# Nanobody mutations against a DUF3194 domain-containing protein

Target, a DUF3194 domain-containing protein from Methanobacteriaceae: MKKLKSLNQEELDEISDFLSSTAIDYILSKVSSKELLDIDVNIEISYKTELDVDMSIALDFDEFSSCNNELINQTIDISLSALDSFLDSYRE

Starting nanobody, numbered sequentially along the chain: QVQLQESGGGLVQAGGSLRLSCAASGNVSRIYTVGWYRQAPGKEREFVAAIYPGDIINYADSVKGRFTISRDNAKNTVYLQMNSLKPEDTAVYYCASNALRYWGQGTQVTVSS

Co-folded model of the target and the binder:
């Protein structure tokens, strides 16, 4: 795997936008708009010697729908898997 | 500015096939995931299929085994191959990207029995 180039703040913002968009896309592919009231995606990125990403998701469902931690874990897994490929444009 | 344009819809008999195209233009470097959604009259829009970076693919259960999504990056185009079509597949099909931030105007697919 090639090393990441130095990243500026605009590039870190692009990575954050990519992750949040990907997470929202995946969640919307799995639940109907009638069940889901809100999606809150929090992404913390730091880049010192390596890229460090912390991703957390909170979902707010209709009172008649069950909360699903499995969906959250799947969403994070898919988003981080897609990130590996997305980062190819940032490798030296 | 990103624009998405669907094409390839039409009228087809049950059991038939169609291939839809979603062509992207403008600032295409900002397009990450491309997904297909559909909406029949009087129903909510529903997810059909998506292709993510790294060719990660997700299908709705109702279309698995019948529909195939693919991407041609040289043409900035995503395809949806729809086989074994059923009347229940009748809808306007939309392509969309980036948490529905960008989406097209739709293409009509009508499957007659």
């Amino acid at each position: 795997m090639k090393k990441l180039k130095s990243l500026n703040q605009e590039e870190l913002d692009e990575i954050s936008d990519f992750l949040s968009s990907t997470a929202i896309d995946y969640i919307l592919s799995k639940v109907s708009s009638k069940e889901l009231l809100d999606i809150d995606v929090n992404i913390e990125i730091s880049y010192k010697t390596e890229l460090d990403v912390d991703m957390s998701i909170a979902l707010d469902f209709d009172e008649f729908s069950s909360c699903n931690n499995e969906l959250i874990n799947q969403t994070i897994d898919i988003s981080l898997s897609a990130l590996d490929s997305f980062l190819d444009s940032y490798r030296e | 500015q990103v624009q998405l344009q669907e094409s390839g819809g039409g009228l087809v008999q049950a059991g038939g096939s169609l291939r839809l195209s979603c062509a992207a233009s403008g600032n295409v470097s900002r397009i990450y995931t491309v997904g297909w959604y559909r909406q029949a009259p009087g129903k909510e829009r529903e997810f059909v299929a998506a292709i993510y970076p790294g060719d990660i693919i997700n299908y709705a259960d109702s279309v698995k085994g019948r529909f195939t999504i693919s991407r041609d990056n040289a043409k900035n185009t995503v395809y949806l191959q729809m086989n074994s079509l059923k009347p229940e597949d009748t809808a306007v099909y939309y392509c969309a990207s980036n948490a529905l931030r960008y989406w097209g105007q739709g293409t009509q697919v009508t499957v007659s029995s």

Every structure and outcome here came from a model's prediction, and none from an experiment.

## Serine in place of Arg30, proline in place of Ile56

The predicted verdict on this mutant was strongly detrimental, and the starting design remained the current lead. In CDR1, Ser30 lost arginine's salt bridge to target Glu14. In CDR2, Pro56 gave up isoleucine's packing against target Ile78, Ser81 and Ala82. Either loss could have mattered.

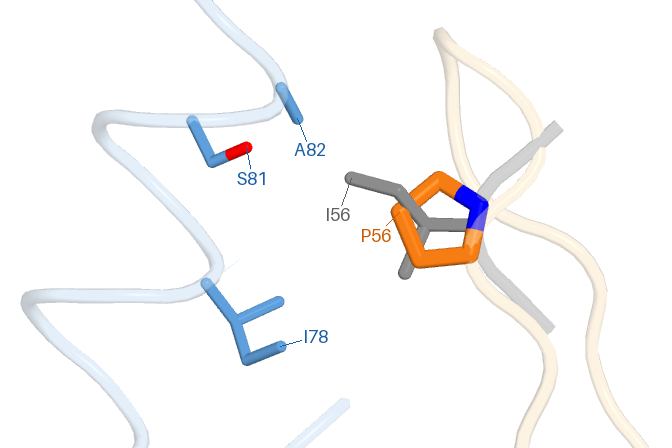
Proline in place of Ile56 near target Ile78, Ser81 and Ala82, with the old side chain gray, the new one orange and target residues blue. Dashes in these pictures mark polar contacts in a single prediction; the discussion ignores those that don't recur across predictions.

## Tyrosine in place of Gly54, glutamine in place of Asn98

These mutations sharply lowered predicted affinity and were dropped. Gly54 in CDR2 had only grazed target Ser85, and Asn98 in CDR3 had grazed target Ser21 and Asp25. The mutant could not be placed reliably on the target, so no contacts were available to explain the loss.

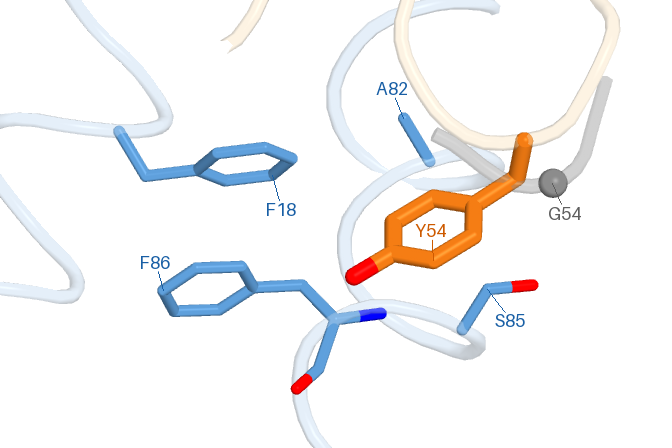
Tyrosine in place of Gly54, with target Phe18, Ala82, Ser85 and Phe86.

## Tryptophan in place of Tyr32, aspartate in place of Asn58

This pair was flagged for a predicted affinity gain and became the current lead. Trp32 in CDR1 lost tyrosine's hydrogen bond to target Asp17 but still lay against target Asp17, Phe18, Ser21 and Phe86. Asp58 in CDR2 traded hydrogen bonds to target Ser29 and Lys30 for a salt bridge with that lysine. Binder Arg30 also gained a bridge to target Asp17. The larger ring, the charge pairing or both may have helped.

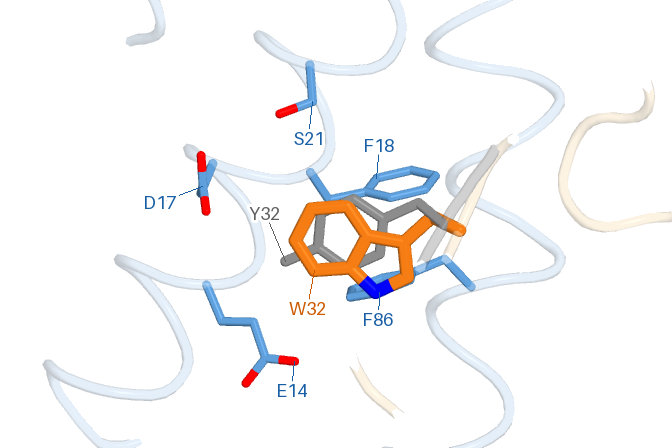
Tryptophan in place of Tyr32, with target Glu14, Asp17, Phe18, Ser21 and Phe86.

## Tyrosine in place of Pro53

The binder with Tyr53 was expected to bind more tightly than the current lead, and replaced it. Proline at this CDR2 position had touched target Phe18 and Ala82, whereas tyrosine reached target Phe18, Ser85 and Phe86. Covering both phenylalanines with a ring probably outweighed the loss of binder Arg30's bridge to target Glu14.

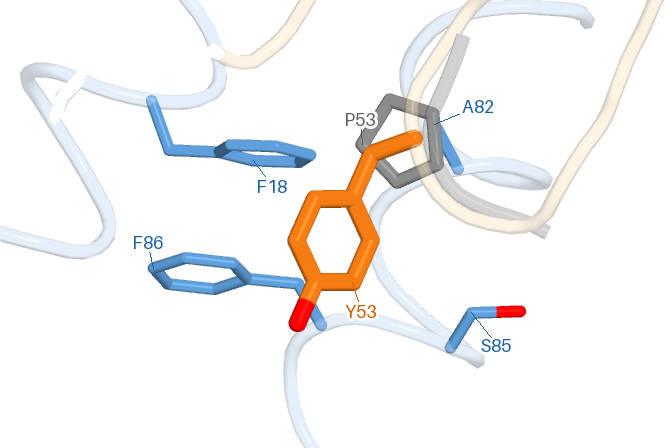
Tyrosine in place of Pro53, with target Phe18, Ala82, Ser85 and Phe86.

## Arginine in place of Tyr52, alanine in place of Leu100

The modelled verdict was heavily detrimental, and neither mutation was kept. Arg52 in CDR2 retained target Tyr26 and hydrogen-bonded to target Ser29, but lost target Thr22 and Ile78. Ala100 in CDR3 hardly reached target Leu28, where leucine had rested. Binder Ile56 lost its packing too, suggesting a broad erosion of nonpolar contact.

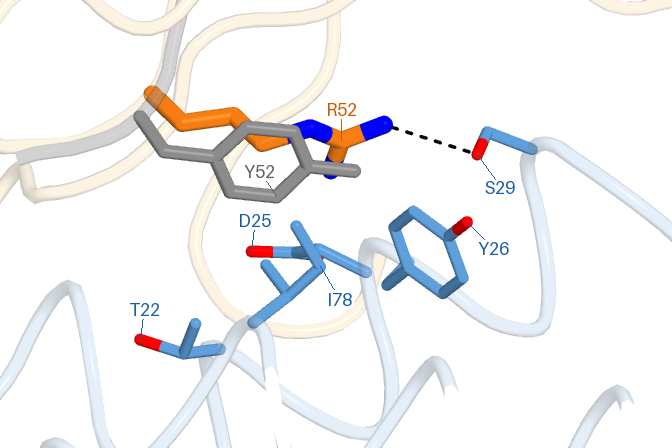
Arginine in place of Tyr52, with target Thr22, Asp25, Tyr26, Ser29 and Ile78.

## Histidine in place of Asn98

Histidine left predicted affinity about unchanged and was not adopted. Like asparagine, it only brushed target Ser21 and Asp25, so the exchange apparently had little to gain or lose.

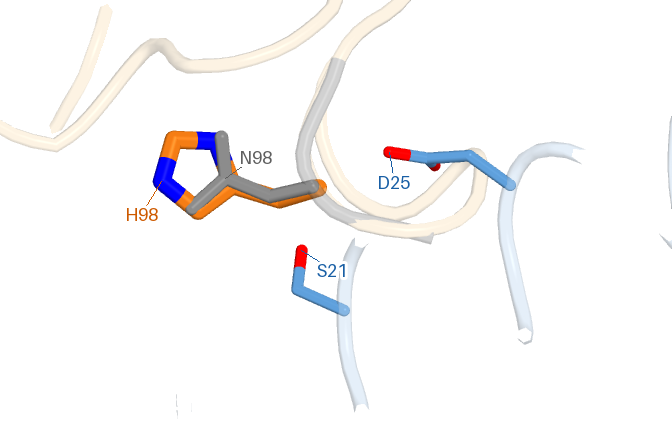
Histidine in place of Asn98, with target Ser21 and Asp25.

## Tryptophan in place of Tyr53, phenylalanine in place of Leu100

This mutant was flagged as roughly neutral for predicted affinity, and the current lead stayed. Trp53 covered the same target residues as tyrosine (Phe18, Ser85 and Phe86), and Phe100 still met target Leu28. The larger side chains seemed to fit without finding new partners.

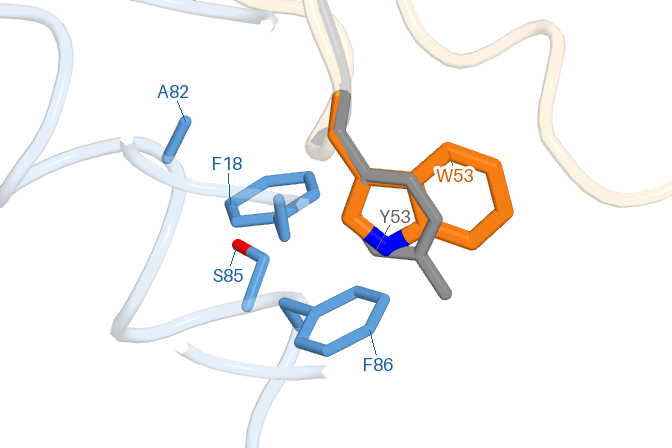
Tryptophan in place of Tyr53, with target Phe18, Ala82, Ser85 and Phe86.

## Tyrosine in place of Trp32, methionine in place of Thr33

This binder was expected to bind less tightly than the current lead and was set aside. Tyr32 recovered its hydrogen bond to target Asp17, and binder Arg101 regained polar contacts with target Asp17 and Ser21. Met33 in CDR1 lay against target Asp25, as threonine had. The contacts did not explain the decline, though the smaller ring or the bulkier methionine may have fitted less well.

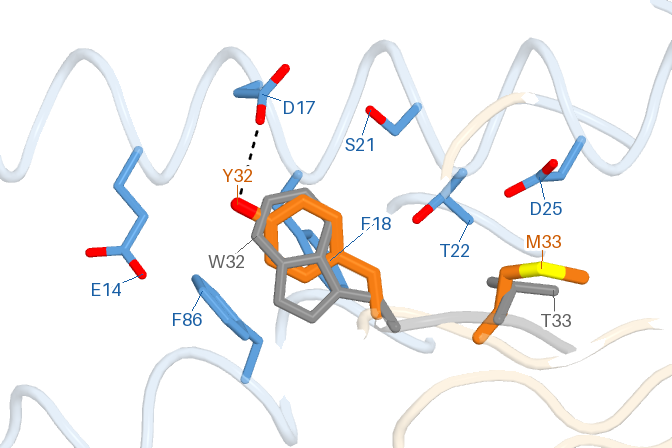
Tyrosine in place of Trp32 and methionine in place of Thr33, with target residues including Asp17, Phe18, Asp25 and Phe86.

## Leucine in place of Trp32, glutamine in place of Thr33

The predicted verdict was severely detrimental, and the pair was discarded. Of tryptophan's four target partners, Leu32 kept only Phe18, and binder Arg30 lost its bridge to target Asp17. Gln33 made hydrogen bonds to target Ser21, Thr22 and Asp25, but these apparently could not replace a broad aromatic surface.

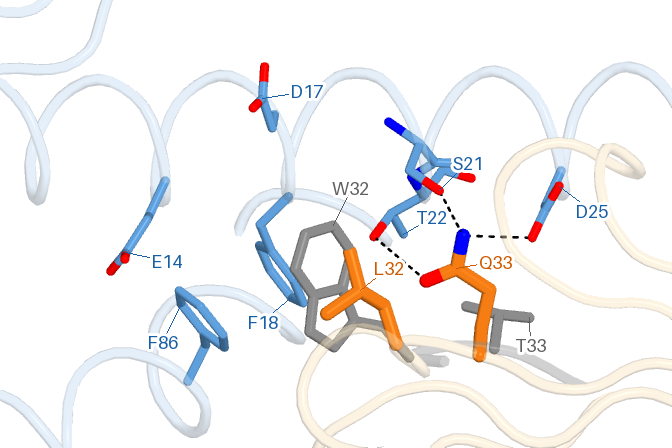
Leucine in place of Trp32 and glutamine in place of Thr33, with target residues including Phe18, Ser21, Thr22 and Asp25.

## Serine in place of Gly54, serine in place of Asp58

The two serines lowered computed affinity and were not kept. Ser54 picked up target Ala82, but the short, neutral Ser58 lost the salt bridge to target Lys30. Binder Tyr52 also shifted from target Thr22 and Ile78 toward target Asp25 and Ser29. The missing charge pair was one plausible cause.

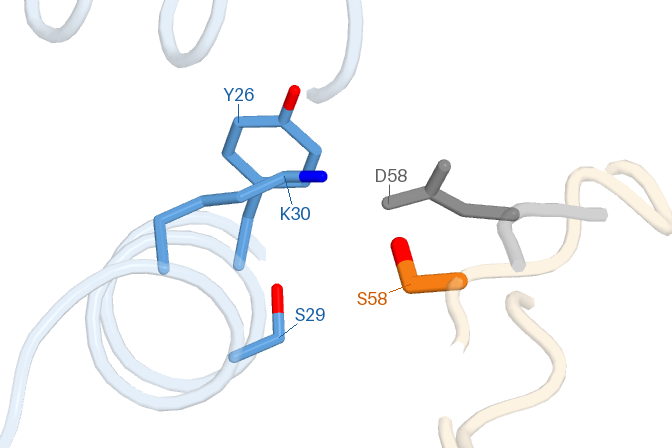
Serine in place of Asp58, with target Tyr26, Ser29 and Lys30.

## Valine in place of Ile31, arginine in place of Ala99

This mutant was flagged for higher predicted affinity and became the current lead. Neither residue at position 31 in CDR1 touched the target consistently. Arg99 in CDR3 kept alanine's contact with target Ile24 and its backbone hydrogen bond to target Asp25, while adding packing and a hydrogen bond at target Ser21. Binder Arg30 regained target Glu14. Arginine's reach may have helped, although an indirect effect of valine was not excluded.

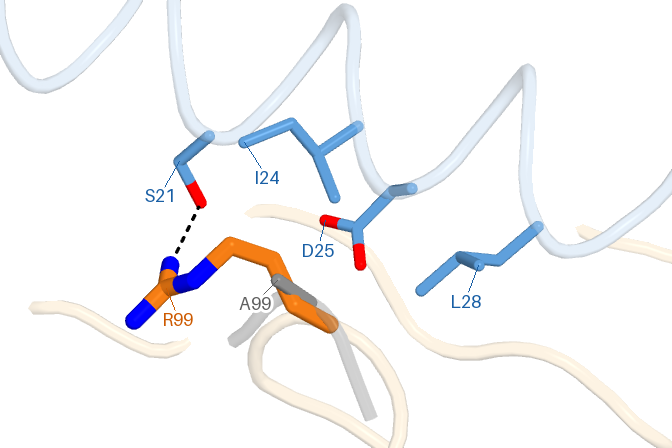
Arginine in place of Ala99, with target Ser21, Ile24, Asp25 and Leu28.

## Tyrosine in place of Arg30, isoleucine in place of Asp58

This binder was expected to bind far more weakly than the current lead, which stood. Tyr30 made no lasting contact where arginine had bridged target Glu14 and Asp17. Ile58 leaned on target Tyr26 but could not pair with target Lys30. Removing salt bridges at both positions probably accounted for the drop.

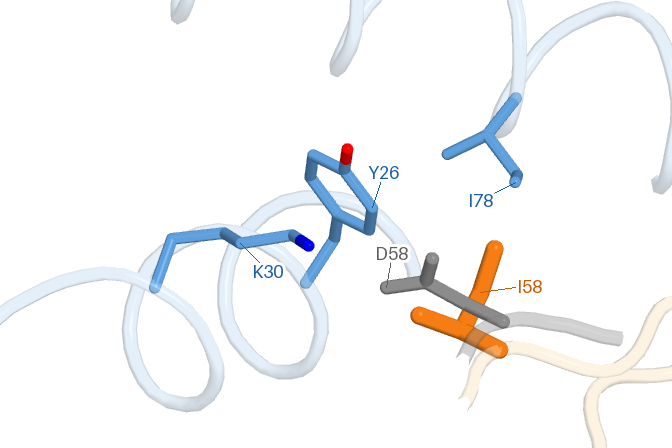
Isoleucine in place of Asp58, with target Tyr26, Lys30 and Ile78.

## Glutamate in place of Tyr53, glutamate in place of Gly54

The computed verdict was strongly detrimental, and both glutamates were dropped. Glu53 touched target Phe18, Ala82 and Ser85 but lost target Phe86, while Glu54 found no stable partner. Carboxylates are costly to strip of water, and this largely nonpolar patch likely offered little in return.

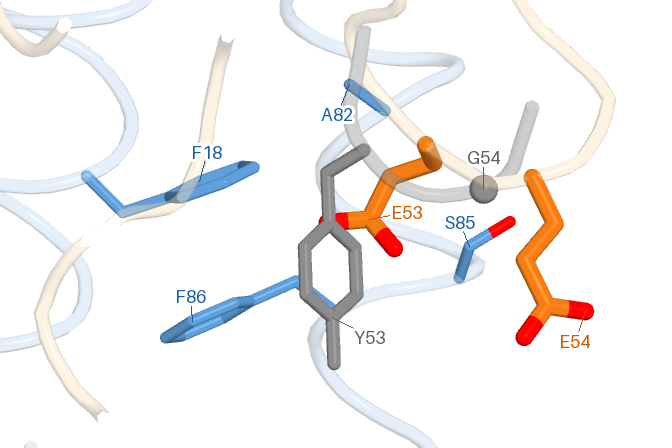
Glutamates in place of Tyr53 and Gly54, with target Phe18, Ala82, Ser85 and Phe86.

## Phenylalanine in place of Thr33, leucine in place of Asp58

These mutations greatly reduced predicted affinity and were not carried forward. In the current lead, Thr33 hydrogen-bonded to target Asp25 and Asp58 paired with target Lys30. Neither nonpolar replacement could make such bonds, but without a dependable model of the complex, that explanation remained tentative.

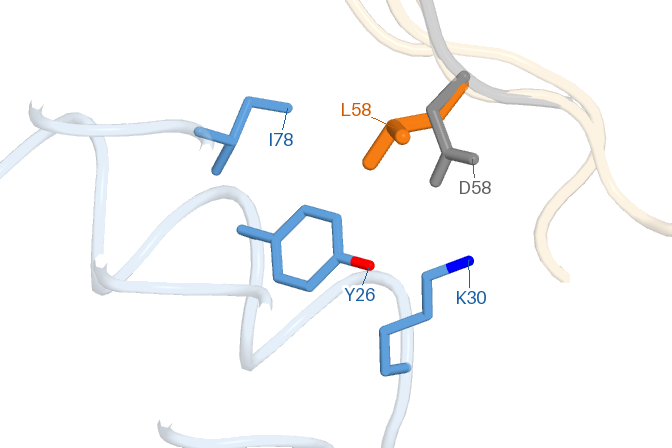
Leucine in place of Asp58, laid onto the earlier design's pose, with target Tyr26, Lys30 and Ile78.

## Glutamate in place of Arg99

Glutamate was flagged as making little difference to predicted affinity, so arginine stayed. Glu99 kept the hydrogen bonds to target Ser21 and Asp25 and the packing against target Ser21 and Ile24, despite bringing a like charge near that aspartate. Reach and hydrogen bonding therefore seemed to matter more here than charge.

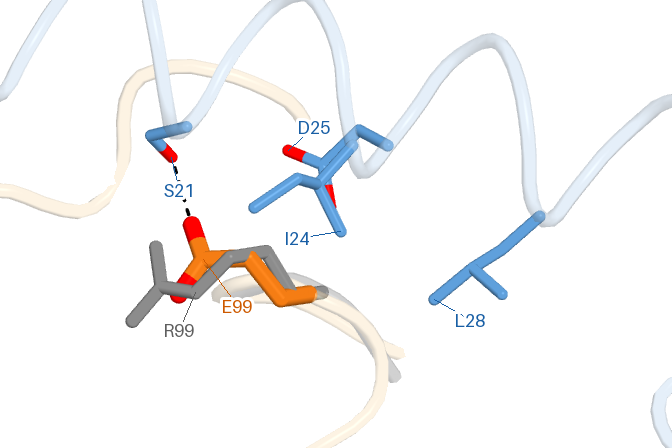
Glutamate in place of Arg99, with target Ser21, Ile24, Asp25 and Leu28.

## Histidine in place of Arg30, leucine in place of Asp58

This binder was expected to bind much less tightly than the current lead and was discarded. Its position on the target was uncertain. Shorter and mostly neutral, histidine was presumably a poor partner for target Glu14 and Asp17, and leucine offered no charge to target Lys30.

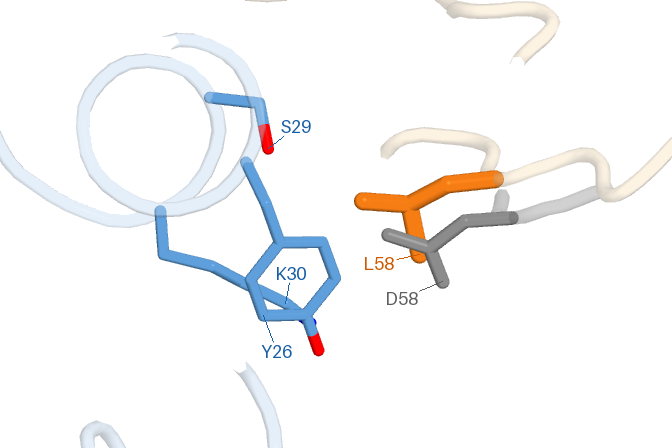
Leucine in place of Asp58, with target Tyr26, Ser29 and Lys30.

## Phenylalanine in place of Ile56, glutamate in place of Asp58

The predicted verdict was detrimental, and the current lead stayed. Glu58 preserved the bridge to target Lys30 and added contacts with target Tyr26 and Ser29. Phe56 met target Tyr26 and Ile78 but left target Ser81 and Ala82, and binder Tyr52 lost target Ile78. Disturbed packing was a likelier cause than charge, though neither mutation was tested alone.

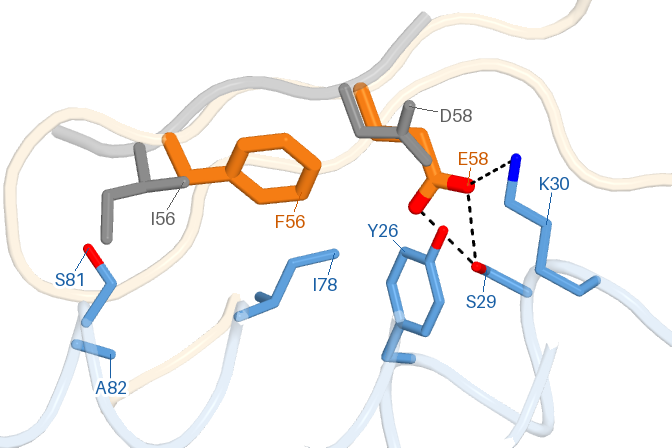
Phenylalanine in place of Ile56 and glutamate in place of Asp58, with target residues including Tyr26, Lys30, Ile78 and Ala82.

## Threonine in place of Tyr52, arginine in place of Asp58

This pair cut modelled affinity steeply and was not kept. The nanobody docked differently, with Thr52 against target Leu37 instead of target Thr22, Tyr26 and Ile78, and Arg58 without a lasting partner. Losing the ring and setting a positive charge near target Lys30 may both have disfavored the original pose.

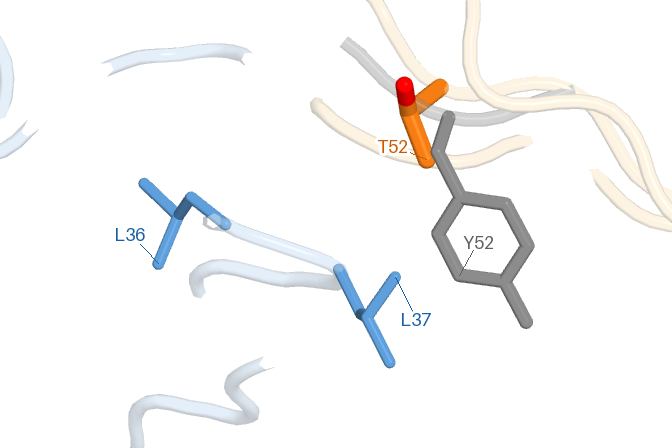
Threonine in place of Tyr52, with the old binder laid onto the new pose beside target Leu36 and Leu37.

## Proline in place of Ile56

Proline alone was flagged for a predicted affinity loss and was dropped. It kept target Ile78 but lost target Ser81 and Ala82, probably because its compact ring covered less of the helix. The milder decline than in the first mutant hinted that removing Arg30 had also hurt there, although the backgrounds differed.

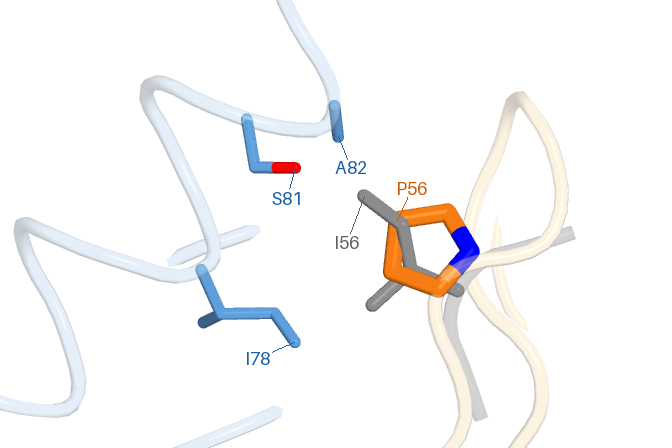
Proline in place of Ile56, with target Ile78, Ser81 and Ala82.

## The final design

The best design carried valine in place of Ile31, tryptophan in place of Tyr32, tyrosine in place of Pro53, aspartate in place of Asn58 and arginine in place of Ala99. It was predicted to bind far better than the starting nanobody, with a confidently modelled interface.

Final sequence: QVQLQESGGGLVQAGGSLRLSCAASGNVSRVWTVGWYRQAPGKEREFVAAIYYGDIIDYADSVKGRFTISRDNAKNTVYLQMNSLKPEDTAVYYCASNRLRYWGQGTQVTVSS

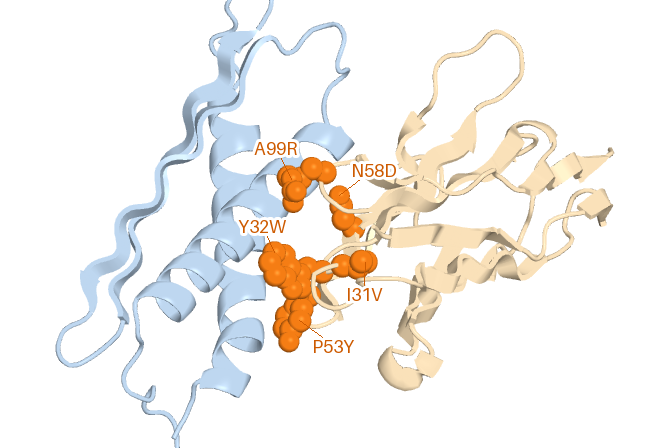
The final complex, with the target pale blue, the binder pale orange and side chains that differ from the start as orange spheres.

## What this target wants from a binder

The predictions favored large aromatics at binder positions 32 and 53, covering target Phe18 and Phe86. Tyrosine at 53 was the only gain traced to a single mutation. Further packing came from binder Tyr52 on target Thr22, Tyr26 and Ile78, binder Ile56 on target Ile78, Ser81 and Ala82, and leucine or phenylalanine at 100 on target Leu28.

Around this core, they favored complementary charges: binder Arg30 for target Glu14 and Asp17, and binder Asp58 for target Lys30. Position 33 suited a small threonine beside target Asp25, and position 99 took a long polar side chain of either charge toward target Ser21. Framework Glu44 and Phe47 met target Lys34 and Ser29 but were never varied.

The predictions disfavored proline at 56 and, on evidence from paired mutations only, removing the charges at 30 or 58, losing the rings at 32 or 52, replacing Gly54 and putting acids against the phenylalanine patch.